Biochemist: The target is the addiction module toxin RelE from Caulobacterales: MDHRVVFAPEARDDLIRIAARSPLRELVRIETWCADLADEPERGLRRDDLFPGLRILGLEGRAAIAFHIGLDTVTIDRIVLAAR

The starting nanobody, numbered sequentially along its chain, is: EVQLLESGGGEVQPGGSLRLSCAASGFTVSDALMSWYRQAPGKQREWVSTIIGEDITLYAESVKGRFTISRDNAKNTLYLQMSSLRAEDTAVYYCAAIPPSLVRRSTNYENVPIYWGQGTLVTVKP

Predicted complex (target, then binder):
């Protein structure tokens, strides 16, 4: 059963900063990683200590995605790129 | 074969409006990540706006509130509605796309081609 992926306002701001500073391929890579959570939403490390229901997924040392799982949605809360 | 064709550029007075079009062939625009970029004379190409999936629209700070990205799936066309135009908006505008059939769930995204249109010139006269 697939979840719908949505982007919280803070994550949309993160995407804007990425789009302005990074090649288009990087934005596509990030969107693909977020979309993959629709199929495998139970990935990532639970961080209820930071915010109830929060999960953080590190992606190949290149990015981290903070998200939470709702009834039929995965909400992307923040996106952070590693420095290169 | 993927092709992108921009149109709608021209001369306009400050405060004026234009709508740019980017007709796509070889893929479906509704599935793609598509963007507008612009390049002013003597400057590097800069990001303007991106549309992702159904509803996510992103704008550079310099155009937020003045430009609107959209698409018409029936016409397979991407649009950029520009209003409140200023002299600093003078540039060649390019659409860019990464078709979804070419995107893979792998670490080799550097090999995914980006398709660019030929560009359309927007001139905002003093």
């Amino acid at each position: 059963m697939d979840h719908r992926v949505v982007f919280a306002p803070e994550a949309r701001d993160d995407l804007i900063r990425i789009a302005a500073r990074s090649p288009l391929r990087e934005l596509v890579r990030i969107e693909t990683w977020c979309a993959d959570l629709a199929d495998e939403p139970e990935r990532g490390l639970r961080r209820d200590d930071l915010f109830p229901g929060l999960r953080i997924l590190g992606l190949e040392g290149r990015a981290a995605i903070a998200f939470h799982i709702g009834l039929d949605t995965v909400t992307i809360d923040r996106i952070v790129l590693a420095a290169r | 074969e993927v092709q992108l064709l921009e149109s709608g550029g021209g001369e306009v007075q400050p405060g004026g409006s234009l709508r740019l079009s980017c007709a796509a062939s070889g893929f479906t625009v509704s599935d793609a990540l598509m963007s507008w970029y612009r390049q002013a004379p003597g400057k590097q190409r800069e990001w303007v706006s991106t549309i992702i999936g159904e509803d996510i629209t992103l704008y550079a700070e310099s155009v937020k509130g003045r430009f609107t990205i959209s698409r018409d799936n029936a016409k397979n066309t991407l649009y950029l509605q520009m209003s409140s135009l200023r002299a600093e908006d003078t540039a060649v505008y390019y659409c860019a796309a990464i078709p979804p059939s070419l995107v893979r769930r792998s670490t080799n995204y550097e090999n995914v081609p980006i398709y660019w249109g030929q560009g359309t010139l927007v001139t905002v006269k003093p």

Structural biologist: All the structures and binding effects we discuss are computed, not measured.

Biochemist: The binder's Asn111, in CDR3, has no lasting contact with the target. Tell me plainly whether Asn111Pro helps or harms binding.

Structural biologist: It harms predicted binding, so the starting design remains the incumbent, our best so far. The variant has no reliable placement on RelE. No lost contact explains that, though proline may restrict the loop's shape.

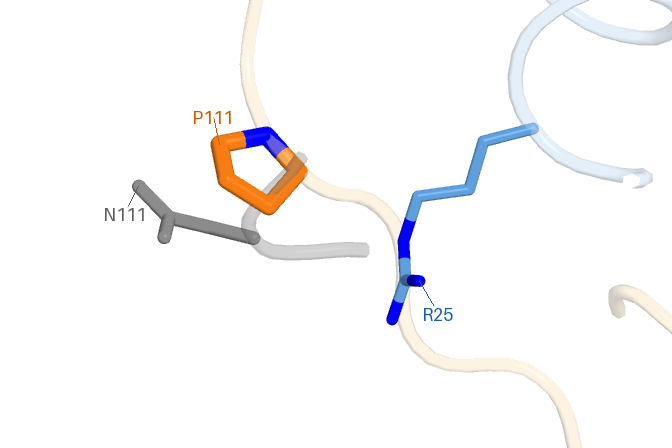
Asn111Pro is overlaid on the incumbent's pose near target Arg25, with the old side chain gray, the new one orange and the target blue. Dashes in these pictures mark polar contacts in a single prediction; only those that persist from model to model count as bonds in the text.

Biochemist: In CDR2, Ile56 rests on target Phe7, and Leu58 on target Leu15 and Ile16. Is Ile56Leu/Leu58Phe a tighter or looser binder than the incumbent?

Structural biologist: Far looser, by prediction, and no trustworthy complex emerges. A phenyl ring might crowd this hydrophobic patch, but the pair alone cannot show which mutation is responsible.

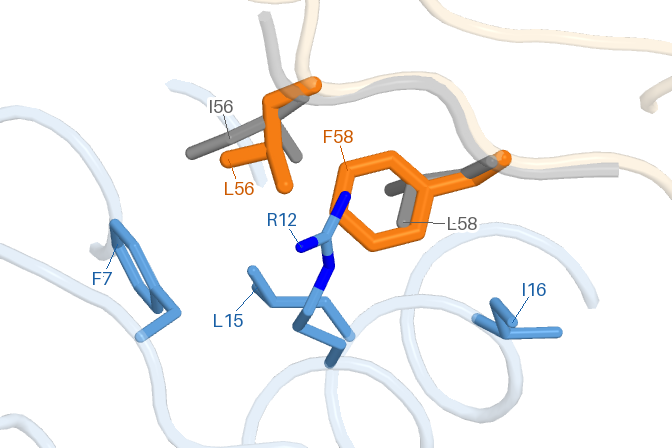
Ile56Leu/Leu58Phe is shown with target Phe7, Arg12, Leu15 and Ile16.

Biochemist: Ser35 in CDR1 just grazes target Leu24. Does Ser35Val bind less well?

Structural biologist: Yes, it is predicted to bind less well, and its docking is uncertain. Valine might seem a natural partner for leucine, but its branched side chain may not fit where serine does.

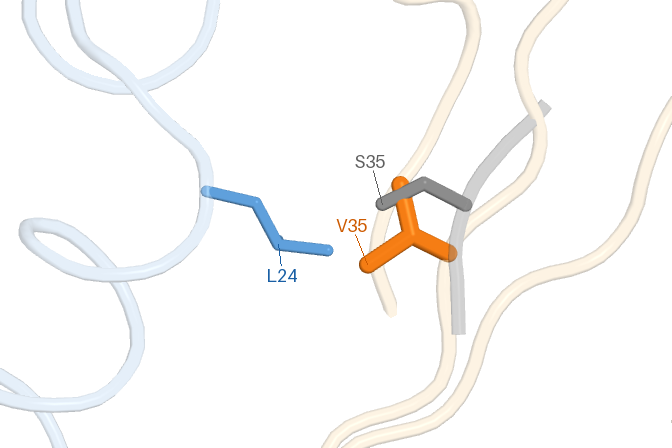
Ser35Val is shown beside target Leu24.

Biochemist: Tyr109 in CDR3 lies against target Arg29 and Thr32, with a backbone hydrogen bond to Arg25. Binder Asn111 has no regular partner. Can Tyr109Arg/Asn111Gly be regarded as beneficial?

Structural biologist: No, it is computed to be strongly detrimental, with no dependable binding mode. Replacing a ring with a positive charge near target arginines could be costly, and glycine could slacken the loop, but the effects aren't separated.

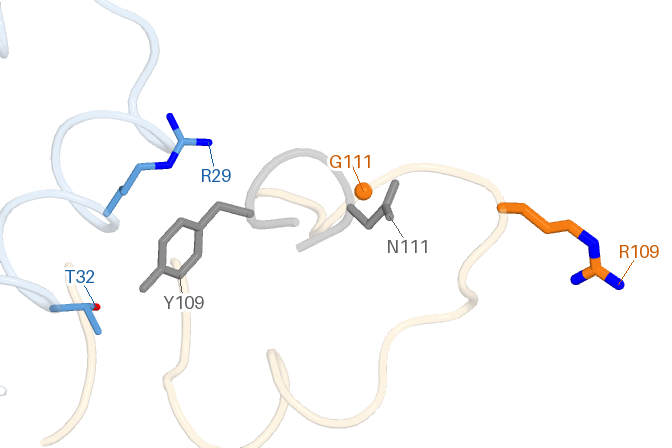
Tyr109Arg/Asn111Gly is overlaid on the incumbent's pose, with target Arg29 and Thr32.

Biochemist: CDR3 makes salt bridges from Arg105 to target Asp36, and from Glu110 to target Arg29 and Arg62. Would Arg105Gly/Glu110Gly lose grip?

Structural biologist: Yes, its grip is expected to loosen, and its position on the target becomes unclear. Glycine can form none of those bridges, so lost charge pairing, added flexibility or both may be the cause.

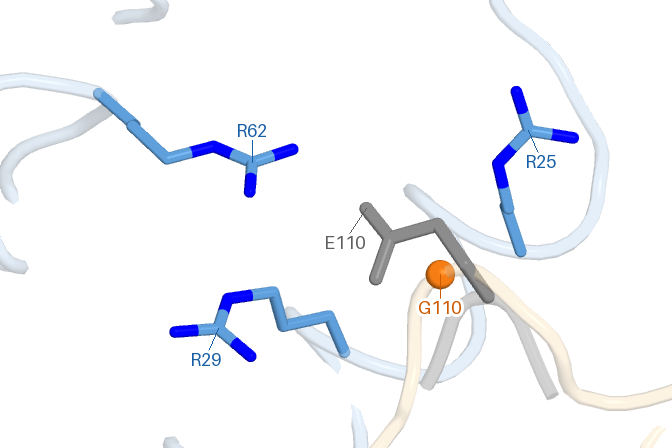
Glu110Gly is shown with target Arg25, Arg29 and Arg62.

Biochemist: Ser35Arg/Leu58Ile changes the serine bordering target Leu24 and the leucine against target Leu15 and Ile16. Does it help or harm?

Structural biologist: It harms binding in the model, so the starting design still stands. The complex is too uncertain to read contacts from. Arginine may be too bulky, or isoleucine may branch in an awkward place.

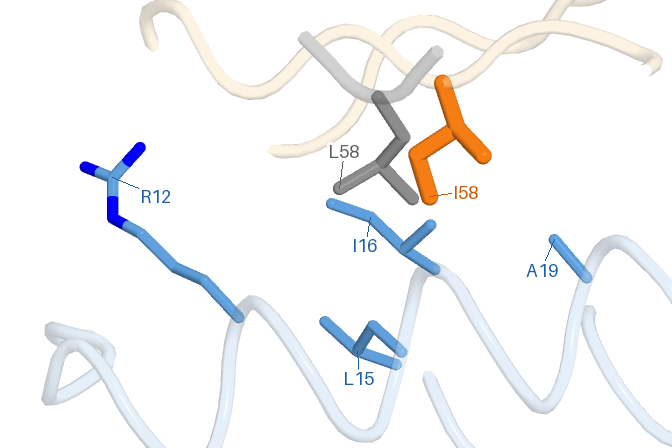
Leu58Ile is shown with target Arg12, Leu15, Ile16 and Ala19.

Biochemist: Ile98 in CDR3 touches target Leu24, Arg25 and Val28. Relative to the incumbent, is Ile98Val tighter or looser?

Structural biologist: Tighter, as predicted here, and it becomes the incumbent. Valine keeps only the Val28 contact. Elsewhere, binder Tyr37 reaches target Leu24 as binder Leu33 leaves it, and binder Tyr109 gains target Trp33. Removing one carbon may let the surrounding side chains settle better against the helix.

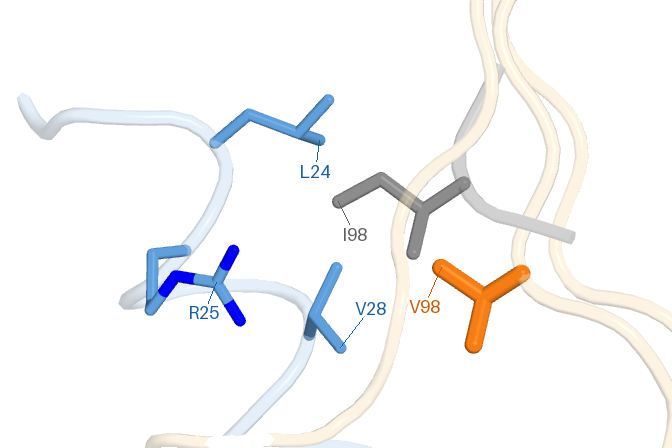
Ile98Val is shown with target Leu24, Arg25 and Val28.

Biochemist: Binder Ile56 touches target Phe7. Binder Tyr109 now meets target Arg29, Thr32 and Trp33, and hydrogen-bonds to Asp36. Does Ile56Phe/Tyr109His bind less well?

Structural biologist: Yes, its modelled binding is weaker. Phe56 adds target Arg12 and Leu15, and binder Thr57 gains a backbone hydrogen bond to Arg12. His109 keeps tyrosine's packing partners but hydrogen-bonds to Trp33 instead of Asp36. These contacts don't readily explain the decline, and neither mutation can be singled out.

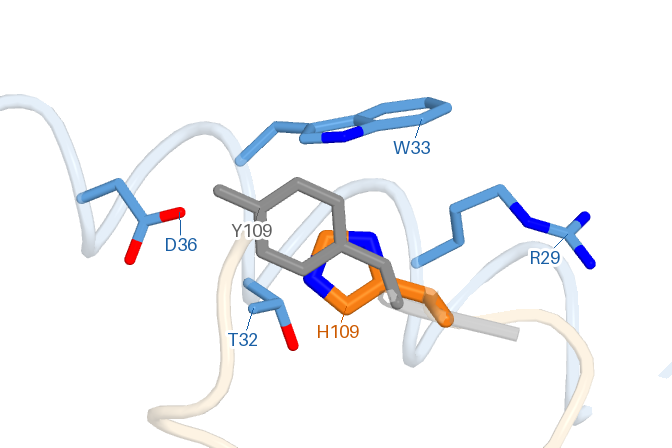
Tyr109His is shown with target Arg29, Thr32, Trp33 and Asp36.

Biochemist: Take Ile56Leu by itself, again at the contact with target Phe7. Is that beneficial?

Structural biologist: Yes, it benefits predicted binding, and it joins Val98 in the incumbent. Leucine keeps Phe7 and also reaches target Arg12, perhaps because it branches farther from the backbone. That casts suspicion on Leu58Phe in the earlier pair, although the background differs.

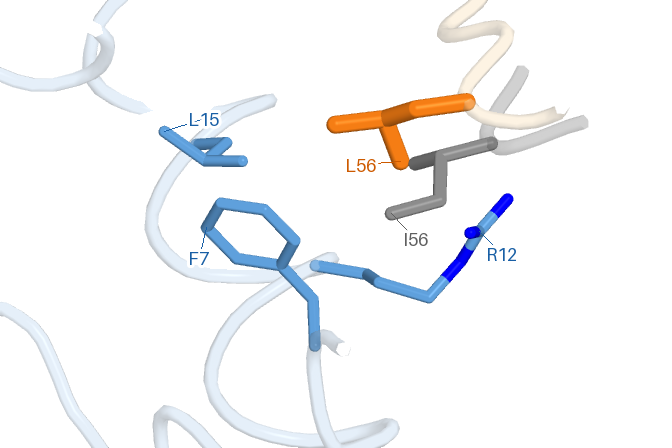
Ile56Leu is shown with target Phe7, Arg12 and Leu15.

Biochemist: Tyr59 in CDR2 only brushes target Ile16. If Tyr59Met were made, would it lose grip?

Structural biologist: No, its expected grip stays about the same, and the incumbent keeps tyrosine. Methionine is just as peripheral to Ile16, suggesting that the ring contributes little to the interface.

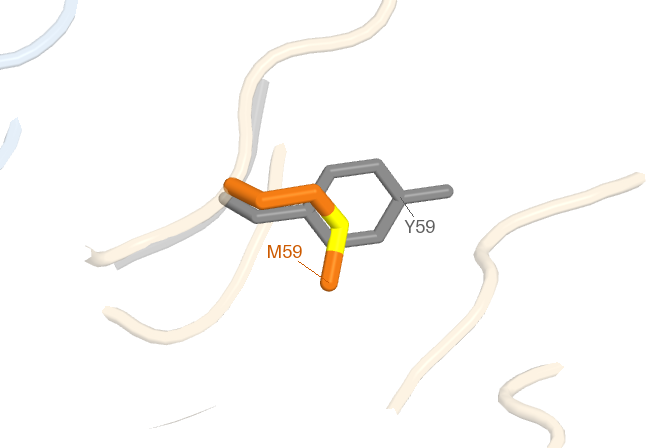
Tyr59Met is shown with no target residue close enough to draw.

Biochemist: And Tyr59Leu, at that same glancing contact with target Ile16: does it help or harm?

Structural biologist: Neither, really, in the prediction, so it isn't carried forward. Leucine still skims Ile16, while binder Leu33 loses target Leu27 at no evident cost. Position 59 seems tolerant of these fairly large side chains.

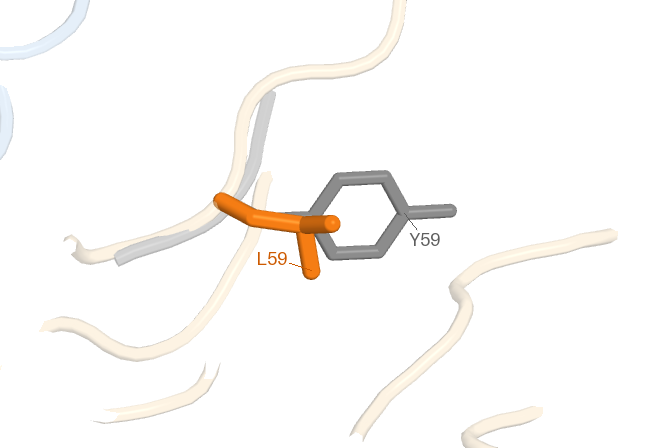
Tyr59Leu is shown with no target residue near enough to appear.

Biochemist: Back to binder Leu58, seated on target Leu15 and Ile16. Is Leu58Tyr tighter or looser than the incumbent?

Structural biologist: Much looser by computation, with no convincing bound arrangement. This time position 58 changes alone. The patch probably cannot accommodate a long ring with a polar tip, and a limit on size would fit the phenylalanine variant too.

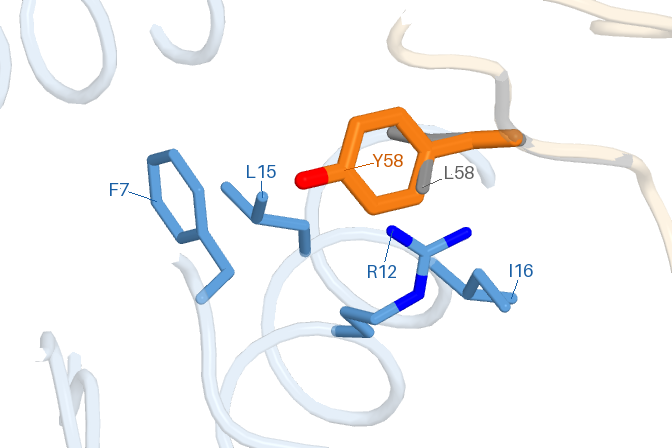
Leu58Tyr is overlaid on the incumbent's pose, with target Phe7, Arg12, Leu15 and Ile16.

Biochemist: In this incumbent, Tyr109 contacts target Arg29 and Thr32, with a backbone hydrogen bond to Arg25. Ile114, also in CDR3, leans on target Leu24 and Arg25. Does Tyr109Trp/Ile114Glu bind less well?

Structural biologist: No, it is predicted to bind better, and both mutations enter the incumbent. Trp109 covers target Val28, Arg29 and Thr32. Glu114 retains the packing against Leu24 and Arg25, hydrogen-bonds to their backbone and forms a salt bridge with Arg25. Binder Val98 gains Leu24, while binder residues 109 and 112 lose their backbone hydrogen bonds to Arg25. The broader ring and the complementary charge could both contribute, but this variant cannot apportion the gain.

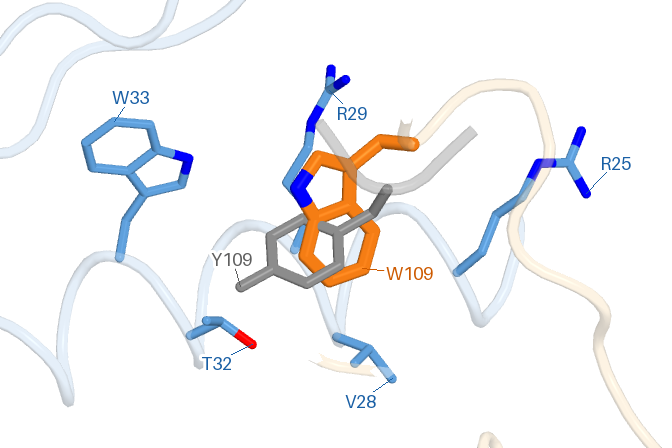
Tyr109Trp is shown with target Arg25, Val28, Arg29, Thr32 and Trp33.

Biochemist: Trp109Tyr keeps Glu114 but replaces the indole lying across target Val28, Arg29 and Thr32. Can that be regarded as beneficial?

Structural biologist: No, it is detrimental in the model, so tryptophan stays. Tyrosine touches target Arg29 and Arg62 and hydrogen-bonds to the latter, but gives up Val28 and Thr32. This isolates a contribution from tryptophan, probably through wider coverage of the helix. What Glu114 adds alone remains unsettled.

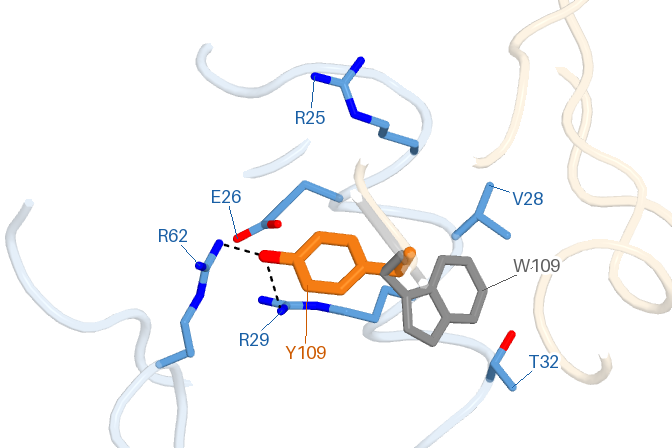
Trp109Tyr is shown with target Arg25, Glu26, Val28, Arg29, Thr32 and Arg62.

Biochemist: Binder Ser35 still makes only faint contact with target Leu24. Would Ser35Gly lose grip?

Structural biologist: Yes, its predicted grip loosens. Glycine has no persistent target contact, and binder Leu33 gains target Leu24 but loses Glu31. Since valine also fares worse, serine's size or hydroxyl may support the local structure of the binder.

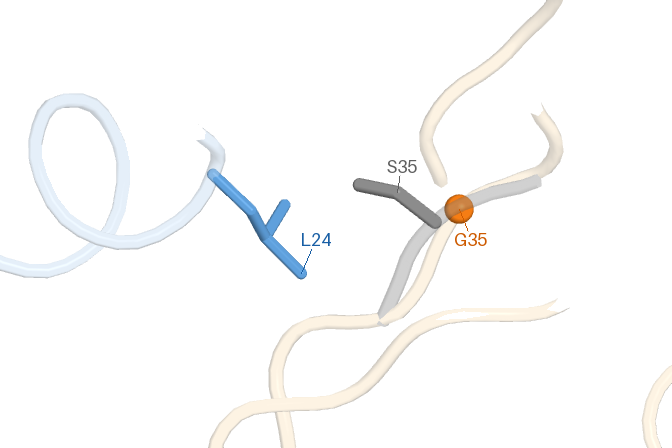
Ser35Gly is shown beside target Leu24.

Biochemist: Binder Leu56 contacts target Phe7 and Arg12, while Ala96 in CDR3 scarcely reaches target Leu24. Tell me plainly whether Leu56Lys/Ala96Ser helps or harms.

Structural biologist: It greatly harms computed binding. Lys56 keeps Phe7 but loses Arg12, Ser96 remains marginal to Leu24, and the binder shifts on the target. Repulsion between lysine and Arg12 is plausible, though the new serine could also be responsible.

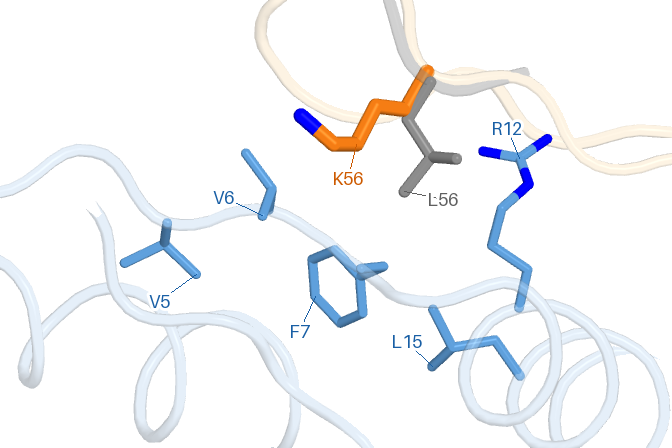
Leu56Lys is shown with target Val5, Val6, Phe7, Arg12 and Leu15.

Biochemist: Leu58Val shortens the side chain spanning target Leu15 and Ile16. Is it tighter or looser than the incumbent?

Structural biologist: Far looser in the prediction, so leucine stays. Valine holds Ile16 but loses Leu15. Contacts also move in CDR3: Val103 trades target Thr32 for Arg29, Arg104 picks up target Thr32, and Trp109 adds target Arg25. Valine seems too short, just as the aromatic rings seem too large.

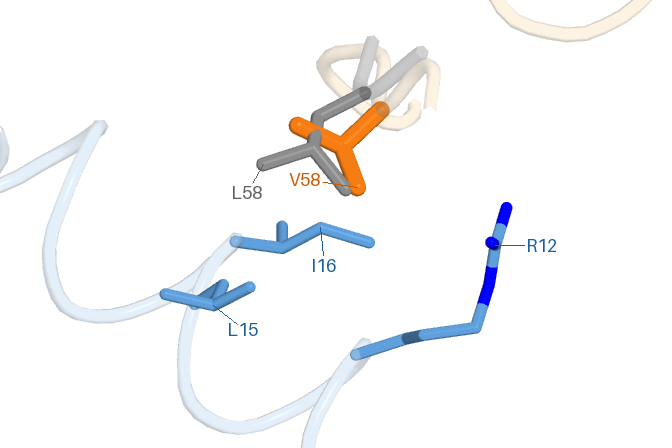
Leu58Val is shown with target Arg12, Leu15 and Ile16.

Biochemist: Which design ranks highest overall?

Structural biologist: The one carrying Ile56Leu/Ile98Val/Tyr109Trp/Ile114Glu. It is predicted to bind far better than the starting design, and its interface is modelled with confidence. Its sequence is: EVQLLESGGGEVQPGGSLRLSCAASGFTVSDALMSWYRQAPGKQREWVSTIIGEDLTLYAESVKGRFTISRDNAKNTLYLQMSSLRAEDTAVYYCAAVPPSLVRRSTNWENVPEYWGQGTLVTVKP

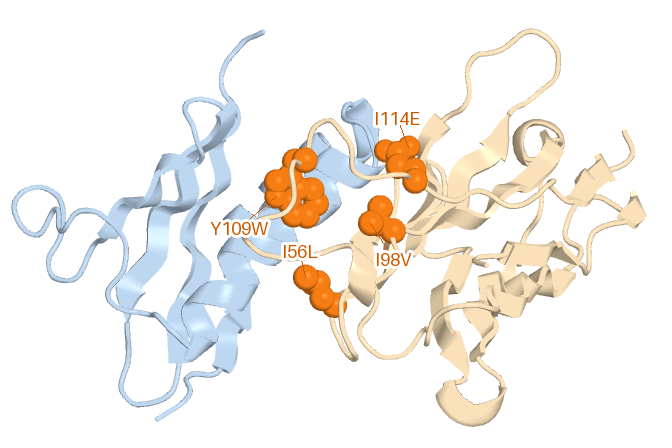
The whole final complex is shown with the target pale blue, the binder pale orange and the side chains that differ from the start as orange spheres.

Biochemist: So what does this target want from a binder?

Structural biologist: The predictions favor closely fitted hydrophobic side chains against its helices, with acidic partners for its arginines. In CDR2, that means leucine at 58 for target Leu15 and Ile16, and leucine at 56 for target Phe7 and Arg12. In CDR3, they favor a compact valine at 98 against target Leu24 and Val28, and a broad tryptophan at 109 across target Val28, Arg29 and Thr32.

Binder Glu114 pairs with target Arg25, and binder Glu110 with target Arg62, although neither one's benefit is isolated. The binder's Leu33, Trp47, Thr50, Ile52 and Val103 complete the modelled interface, but no variant probes them.

The predictions disfavor a ring or a shorter side chain at binder position 58, valine or glycine in place of Ser35, and proline at 111. Less certainly, because those mutations come in pairs, they also disfavor positive charge at 56 or 109 and replacing CDR3's salt-bridging residues with glycine. Position 59 tolerates methionine or leucine, but positions 35 and 111 suggest that a residue with little target contact is not necessarily free to change.